The target is a DUF1653 domain-containing protein from Bacillota, possibly a single domain of it: MRALPKSGEIWVHFKGEDKKYLIITVATHTETHKQFVVYKALYGDFKDYIRPLDMFMSEVDRQKYPDVSQKYRFEKLI

The starting binder is a nanobody (VHH): EVQLVESGGGLVQPGGSLTLSCAASGFTYDAIYYAWYRQAPGKKRELVAGIDREGDTLYADSVKGRFTISRDNAKNSVYLQMNSLRAEDTAVYYCAAFARGDDGEPAGYYWGQGTLVTVSS

Structure prediction before any mutation:
Amino acid sequence: MRALPKSGEIWVHFKGEDKKYLIITVATHTETHKQFVVYKALYGDFKDYIRPLDMFMSEVDRQKYPDVSQKYRFEKLI
Amino acid sequence: EVQLVESGGGLVQPGGSLTLSCAASGFTYDAIYYAWYRQAPGKKRELVAGIDREGDTLYADSVKGRFTISRDNAKNSVYLQMNSLRAEDTAVYYCAAFARGDDGEPAGYYWGQGTLVTVSS
Repeated sequence: MRALPKSGEIWVHFKGEDKKYLIITVATHTETHKQFVVYKALYGDFKDYIRPLDMFMSEVDRQKYPDVSQKYRFEKLI
Repeated sequence: EVQLVESGGGLVQPGGSLTLSCAASGFTYDAIYYAWYRQAPGKKRELVAGIDREGDTLYADSVKGRFTISRDNAKNSVYLQMNSLRAEDTAVYYCAAFARGDDGEPAGYYWGQGTLVTVSS
């Protein structure tokens, strides 16, 4: 089981080494009680994004992306 | 409030060296993360190097072995030592920080104004 993302960590998306993101925080939705990762792209327009924690921590779909070496959709760099 | 001011840019020949500095002010605590970015004409801004509070670093593949990021928390400063410079390193270099401005405020992401580095014979 992987440790949860922490504010200030840099994570990379499997679709490219340039797809780096800064973890801002993990927040709880007040109505649904689901946890969401809030993160910022460190490329392009440096936009902020939100994604359910379980989706953020999920594995790469090997049927759709059979040649990707990265196990998880997002992996921690530092 | 929070300000980042880059310095050290200039004209340098291929194979030369420069040290960029970024002086930060307006932080309540040491920055959580500093980074250097660069933007060449007609290109998107790209991450060059980053350093966290513990001193762990990351580098773009294009600069590994040539550039070194470091930080001095006592001076609220981050540095980029650039060695073995190449024409493709020509860009405006930007300092960035993830830090808290005032006590009790959440951390924000702040940018400097940039400093130009030109590598040309």

The site on the target combines strand residues (Gly8, Ile10, Lys20, Leu22, Ile24, Lys40 and Ile78) with loop residues (Ser7, Glu17, Leu42 and Phe46), so hydrophobic side chains are interspersed with a few charges. Numbering runs sequentially along each chain and follows no antibody scheme.

Every structure here, and every gain, loss or tie, is estimated by computation rather than measured. Each variant is made from and compared with the reference, the best design so far.

## Positions 58 and 98

What does L58I + F98V do to the starting nanobody?

Predicted binding is weaker. The mutations put beta-branched side chains into CDR2 and CDR3, removing an aromatic ring from the latter. Neither the starting design nor this variant can be placed reliably on the target, so no contact accounts for the loss.

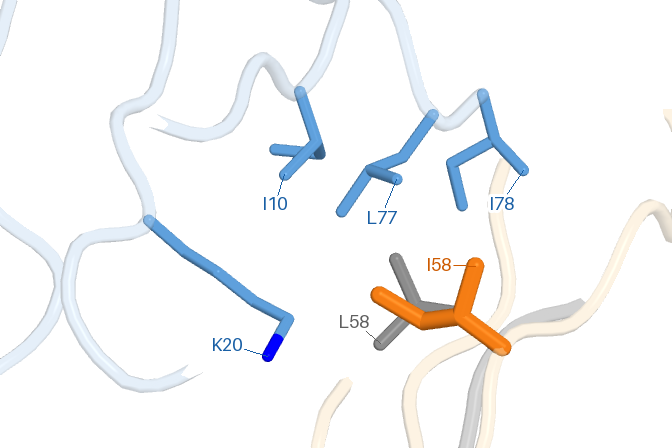
Binder mutation L58I, with the old side chain in gray and the new one in orange, is shown with target Ile10, Lys20, Leu77 and Ile78 in blue. Dashes in these pictures mark polar contacts in a single prediction; a bond that most other predictions lack is treated as absent in the text.

## Methionine at 58

How does L58M fare?

Predicted affinity falls. Methionine keeps this CDR2 position hydrophobic but is unbranched and more flexible than leucine. The binding geometry remains uncertain, and so does the cause.

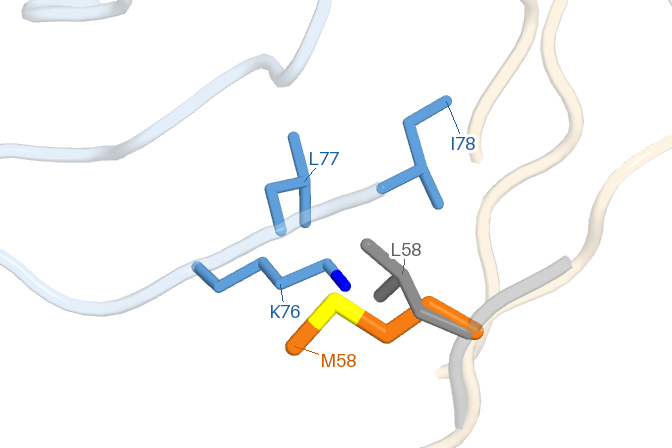
L58M appears with target Lys76, Leu77 and Ile78, the old binder laid onto the new pose.

## Valine at 32

What follows from I32V in CDR1?

The modelled interaction gets weaker. Valine retains isoleucine's branching with one carbon fewer, but without a trustworthy pose there is no telling what that carbon touches.

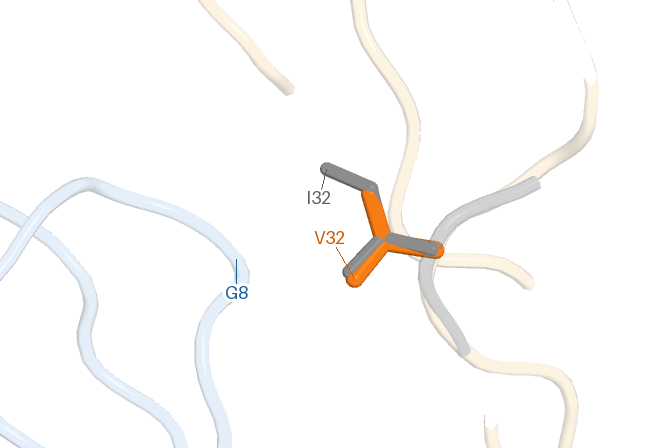
I32V is shown with target Gly8, the old binder superimposed on the new pose.

## Tryptophan at 52

How does the starting design respond to D52W?

Its predicted affinity drops. A small acidic side chain in CDR2 becomes a bulky aromatic one. Neither complex is defined well enough to say whether size or charge is responsible.

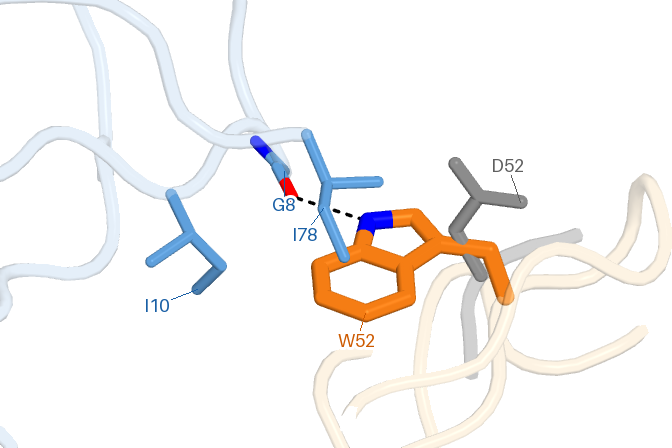
D52W is drawn with target Gly8, Ile10 and Ile78.

## Positions 58 and 109

What is the effect of L58F + Y109Q?

The pair is predicted to destabilize the complex. CDR2 gains an aromatic ring while CDR3 trades one for a polar amide. The pose is still unresolved, and neither mutation can be blamed separately.

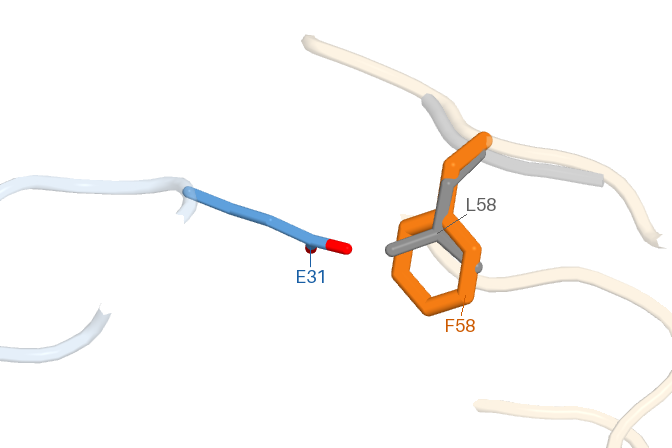
L58F appears with target Glu31, the old binder overlaid on the new pose.

## Positions 98 and 109

What happens with F98M + Y109N?

Predicted binding weakens, so the starting design remains the reference. CDR3 gives up two aromatic rings for a flexible chain and a small amide. With no dependable placement on the target, contacts offer no explanation.

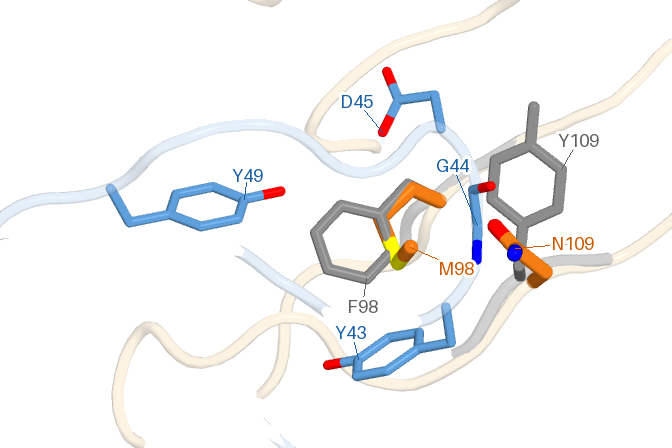
F98M + Y109N is shown with target Tyr43, Gly44, Asp45 and Tyr49, the old binder laid onto the new pose.

## Threonine at 107

Does A107T in CDR3 change anything?

Predicted affinity rises, and this variant becomes the reference. The nanobody now has a pose clear enough for its contacts to be read, yet Thr107 makes no consistent contact with the target. Its branched, hydroxyl-bearing side chain may influence the shape of the loop, though the contacts themselves do not explain the gain.

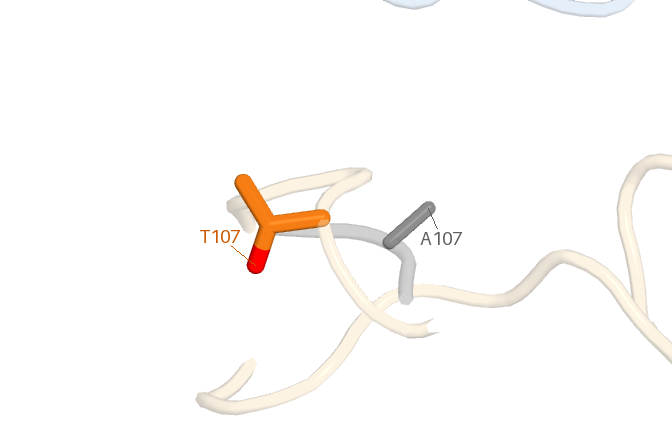
A107T is shown with no target residue near enough to draw.

## Positions 33 and 109

What comes of Y33F + Y109P?

Predicted binding is much stronger, and both mutations are carried forward. In CDR1, Tyr33 lies against target Ile10, whereas Phe33 reaches both Ile10 and Ile78. In CDR3, Tyr109 contacts target Leu22, Lys40 and Leu42, whereas Pro109 rests on Phe46.

The whole pose also moves. Binder Ile32 now meets target Leu22, and framework Tyr37 packs against target Leu42 and hydrogen-bonds to its backbone. Binder Phe98 leaves target Gly8 and Ile24. Dropping a hydroxyl plausibly suits the two target isoleucines, and proline rings often sit well on aromatic ones, but the gain cannot be divided between the mutations.

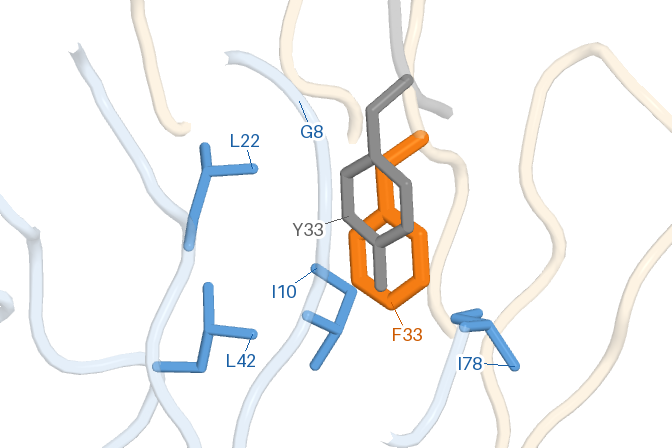
Y33F is drawn with target Gly8, Ile10, Leu22, Leu42 and Ile78.

## Positions 33 and 108

How does F33L + G108Q compare with the reference?

Its predicted affinity is far lower. Binder Leu33 keeps the contact with target Ile10 but exchanges Ile78 for Leu42, and binder Tyr37 stops packing against Leu42. In CDR3, Gln108 only grazes target Lys40, as glycine does. The cost could come from losing the aromatic ring, glycine's backbone freedom, or both.

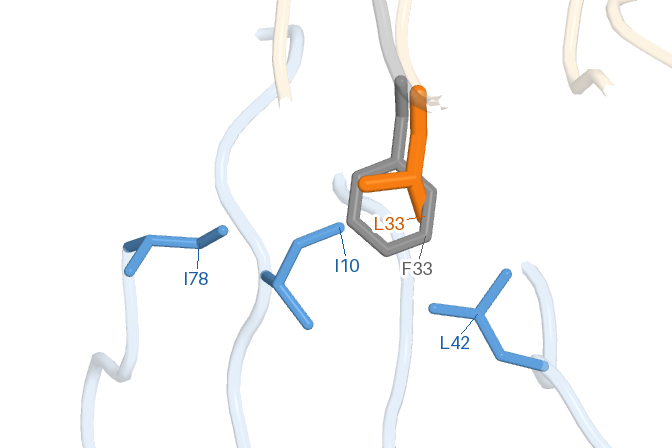
F33L appears with target Ile10, Leu42 and Ile78.

## Valine at 106

What does P106V do in CDR3?

It is predicted to stabilize the complex and joins the reference. Pro106 touches target Ile24, and Val106 keeps that contact while adding Lys40. Binder Phe33 meanwhile trades target Ile78 for Leu42. A branched hydrophobic side chain may fit this strand surface better, or the loop may settle more easily without proline's constraint here.

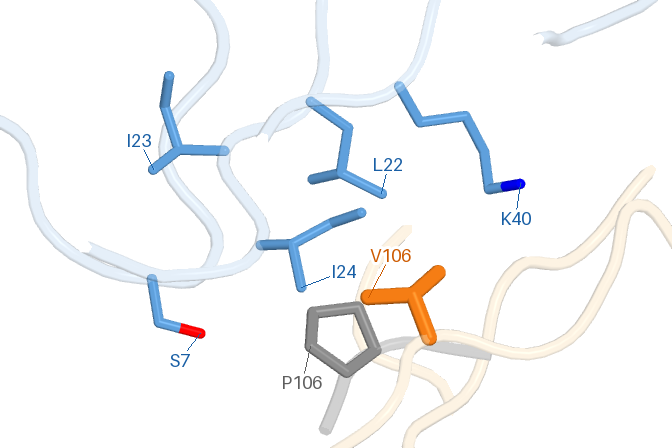
P106V is shown with target Ser7, Leu22, Ile23, Ile24 and Lys40.

## Positions 57 and 109

Where does T57V + P109R lead?

The modelled interaction gets weaker. Position 57 in CDR2 only brushes target Ile78 with either side chain. Arg109 still contacts target Phe46, as proline does, while binder Val106 loses target Lys40. A flexible, charged residue may support CDR3 less well than Pro109, although T57V could also contribute.

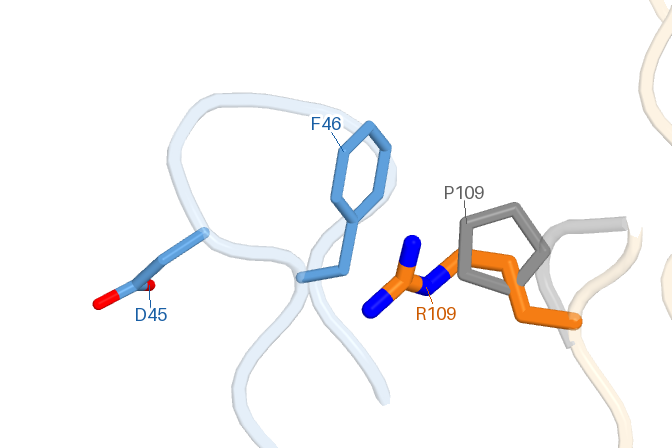
P109R is drawn with target Asp45 and Phe46.

## Alanine at 58

What is the result of L58A?

Predicted affinity falls. Binder Leu58 packs against target Ile10, Lys20 and Ile78, while alanine scarcely reaches Ile78. With no other mutation present, the lost nonpolar packing is the likely cause.

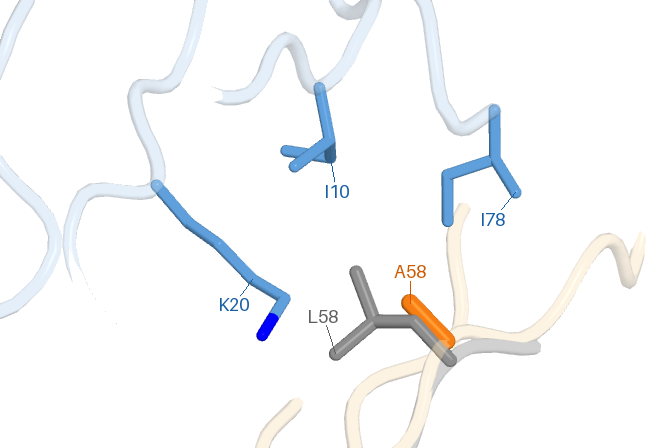
L58A appears with target Ile10, Lys20 and Ile78.

## Tyrosine at 58

And what about L58Y?

Predicted binding is much weaker. Tyr58 hydrogen-bonds to target Lys20 and contacts Lys20, Leu77 and Ile78, but it lacks leucine's contact with Ile10. Binder Asp52 and Asp56 also come away from target Ile78, and framework Asp61 from target Glu17. The larger ring seems to disturb the surrounding fit more than a new hydrogen bond can repay.

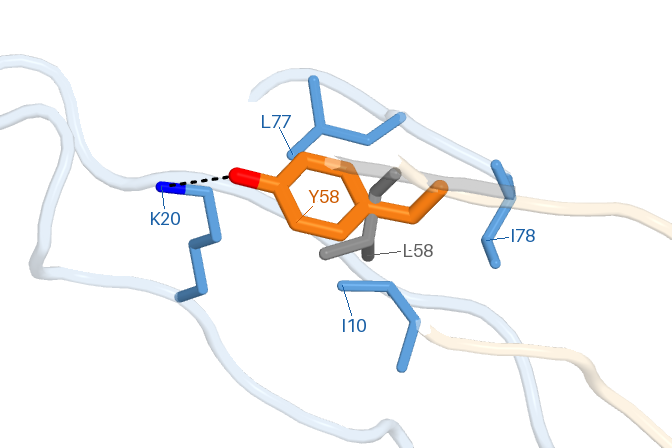
L58Y is shown with target Ile10, Lys20, Leu77 and Ile78.

## Positions 58 and 108

How does L58A + G108D turn out?

Predicted affinity falls sharply. Ala58 again gives up leucine's packing for a marginal touch on target Ile78, and binder Asp52 loses that residue too. Asp108 forms a salt bridge with target Lys40, which glycine hardly touches, yet the loss exceeds that of L58A alone. The charge pair may not cover the cost of shedding water or of replacing a glycine in the loop.

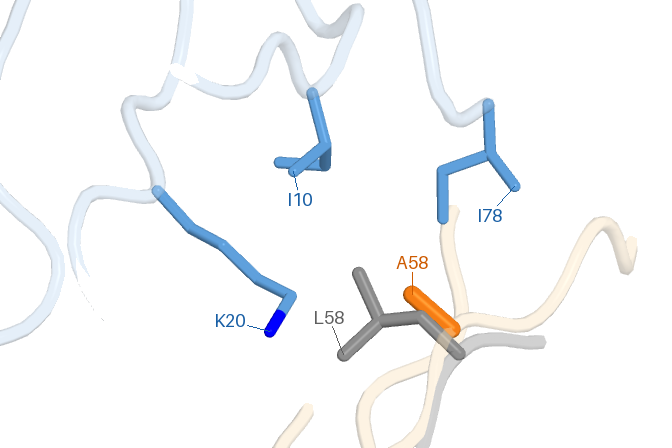
The L58A mutation of this pair is drawn with target Ile10, Lys20 and Ile78.

## Isoleucine at 52

Does D52I make a difference?

Predicted affinity is about the same, so the reference keeps Asp52. Aspartate contacts target Ile78, and isoleucine contacts both Ile78 and Ile10. The negative charge appears dispensable, but the extra hydrophobic contact brings no clear benefit.

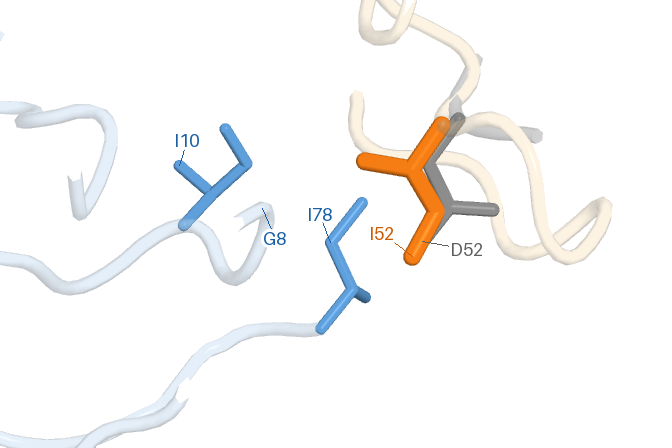
D52I appears with target Gly8, Ile10 and Ile78.

## Leucine at 32

How does I32L affect the complex?

The modelled interaction is essentially as strong as before, and Ile32 stays. Isoleucine lies against target Leu22, whereas leucine finds no lasting partner, and binder Val106 loses target Lys40. Neither contact seems decisive.

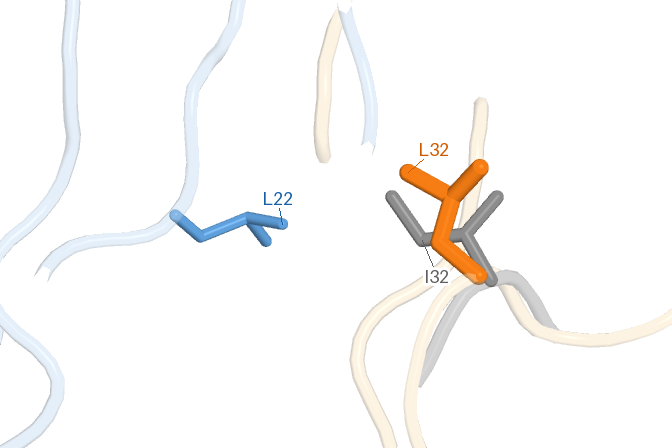
I32L is shown with target Leu22.

## Serine at 29

What happens when CDR1 carries Y29S?

Predicted binding holds level, and the mutation is not kept. Neither tyrosine nor serine engages the target consistently, which probably explains why so large a change in size is tolerated.

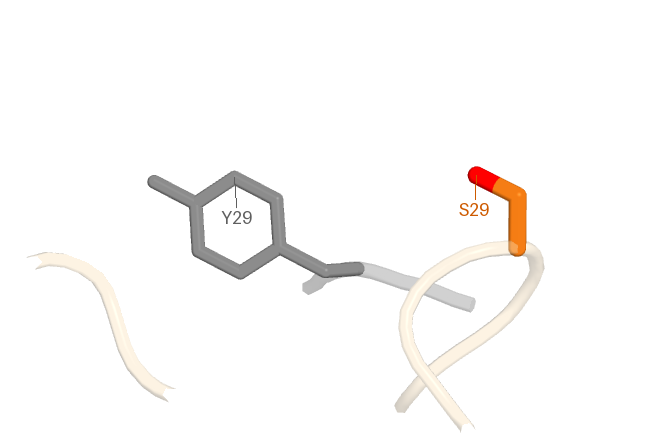
Y29S is shown with the old binder laid onto the new pose and no target residue close enough to draw.

## Tryptophan at 52 in a new setting

What does D52W do in the present reference?

It is predicted to destabilize the complex greatly. Asp52 sits against target Ile78, but with tryptophan the nanobody no longer has a reliable pose. Since isoleucine is tolerated here, excess bulk is a likelier cause than loss of charge.

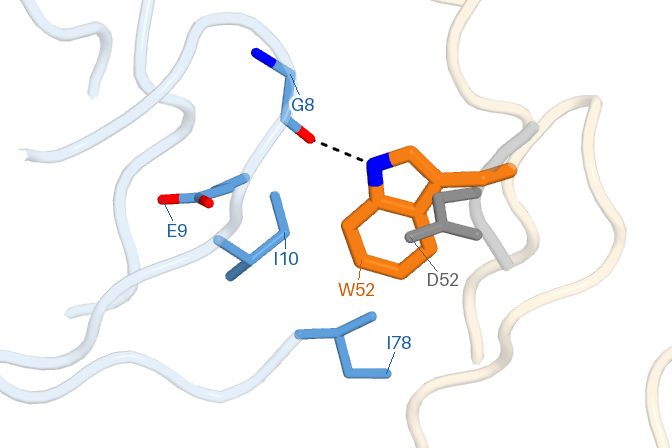
D52W is drawn with target Gly8, Glu9, Ile10 and Ile78.

## Isoleucine at 106

How does V106I fare?

Predicted affinity is little changed, and Val106 remains. Isoleucine keeps the contact with target Ile24 but not the one with Lys40. This suggests that valine's advantage over proline does not depend on touching the lysine.

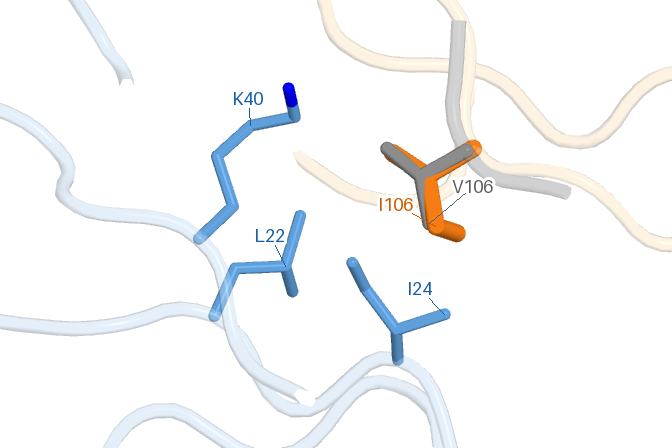
V106I appears with target Leu22, Ile24 and Lys40.

## The resulting design

The best design overall carries Y33F + P106V + A107T + Y109P, with a confidently modelled interface and far stronger predicted binding than the start: EVQLVESGGGLVQPGGSLTLSCAASGFTYDAIFYAWYRQAPGKKRELVAGIDREGDTLYADSVKGRFTISRDNAKNSVYLQMNSLRAEDTAVYYCAAFARGDDGEVTGPYWGQGTLVTVSS

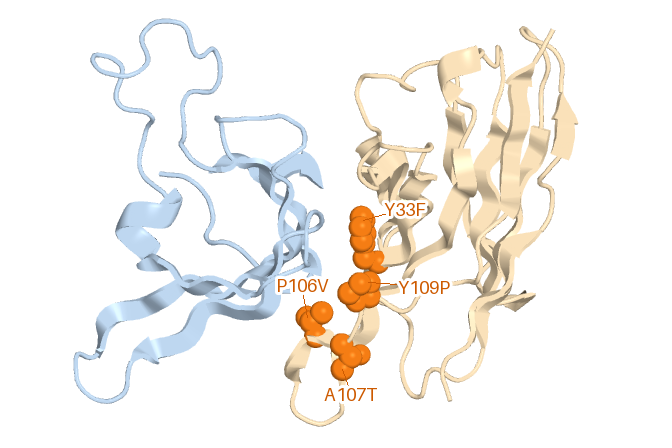
The whole complex is shown with the target in pale blue, the binder in pale orange and the side chains that differ from the start as orange spheres.

## What does this target want from a binder?

The predictions favor closely fitting hydrophobic side chains. Binder Phe33 covers target Ile10 and Leu42, while binder Leu58 spans Ile10, Lys20 and Ile78. Leucine at 58 is the best-supported preference, since every variant that replaces it has lower predicted affinity. Beside target Ile78, binder position 52 accepts aspartate or isoleucine.

Target Phe46 is met by binder Tyr37, Phe98, Pro109 and Trp111, so aromatic framework residues work alongside CDR3. Phe98 also reaches target Leu22, Lys40 and Leu42. The models favor Phe33 together with Pro109, valine or isoleucine at 106 against target Ile24, and threonine over alanine at 107. Hydrogen bonds from binder Tyr37 to the target Leu42 backbone and from binder Arg100 to target Ser7 go untested, as does the potentially repulsive closeness of binder Asp61 to target Glu17.

The predictions argue against tryptophan at 52 and against a tiny or aromatic side chain at 58. Replacing Gly108 is suspect too, although it is tried only in combination. In these variants, an added hydrogen bond or salt bridge to a target lysine does not restore predicted binding when hydrophobic packing is lost.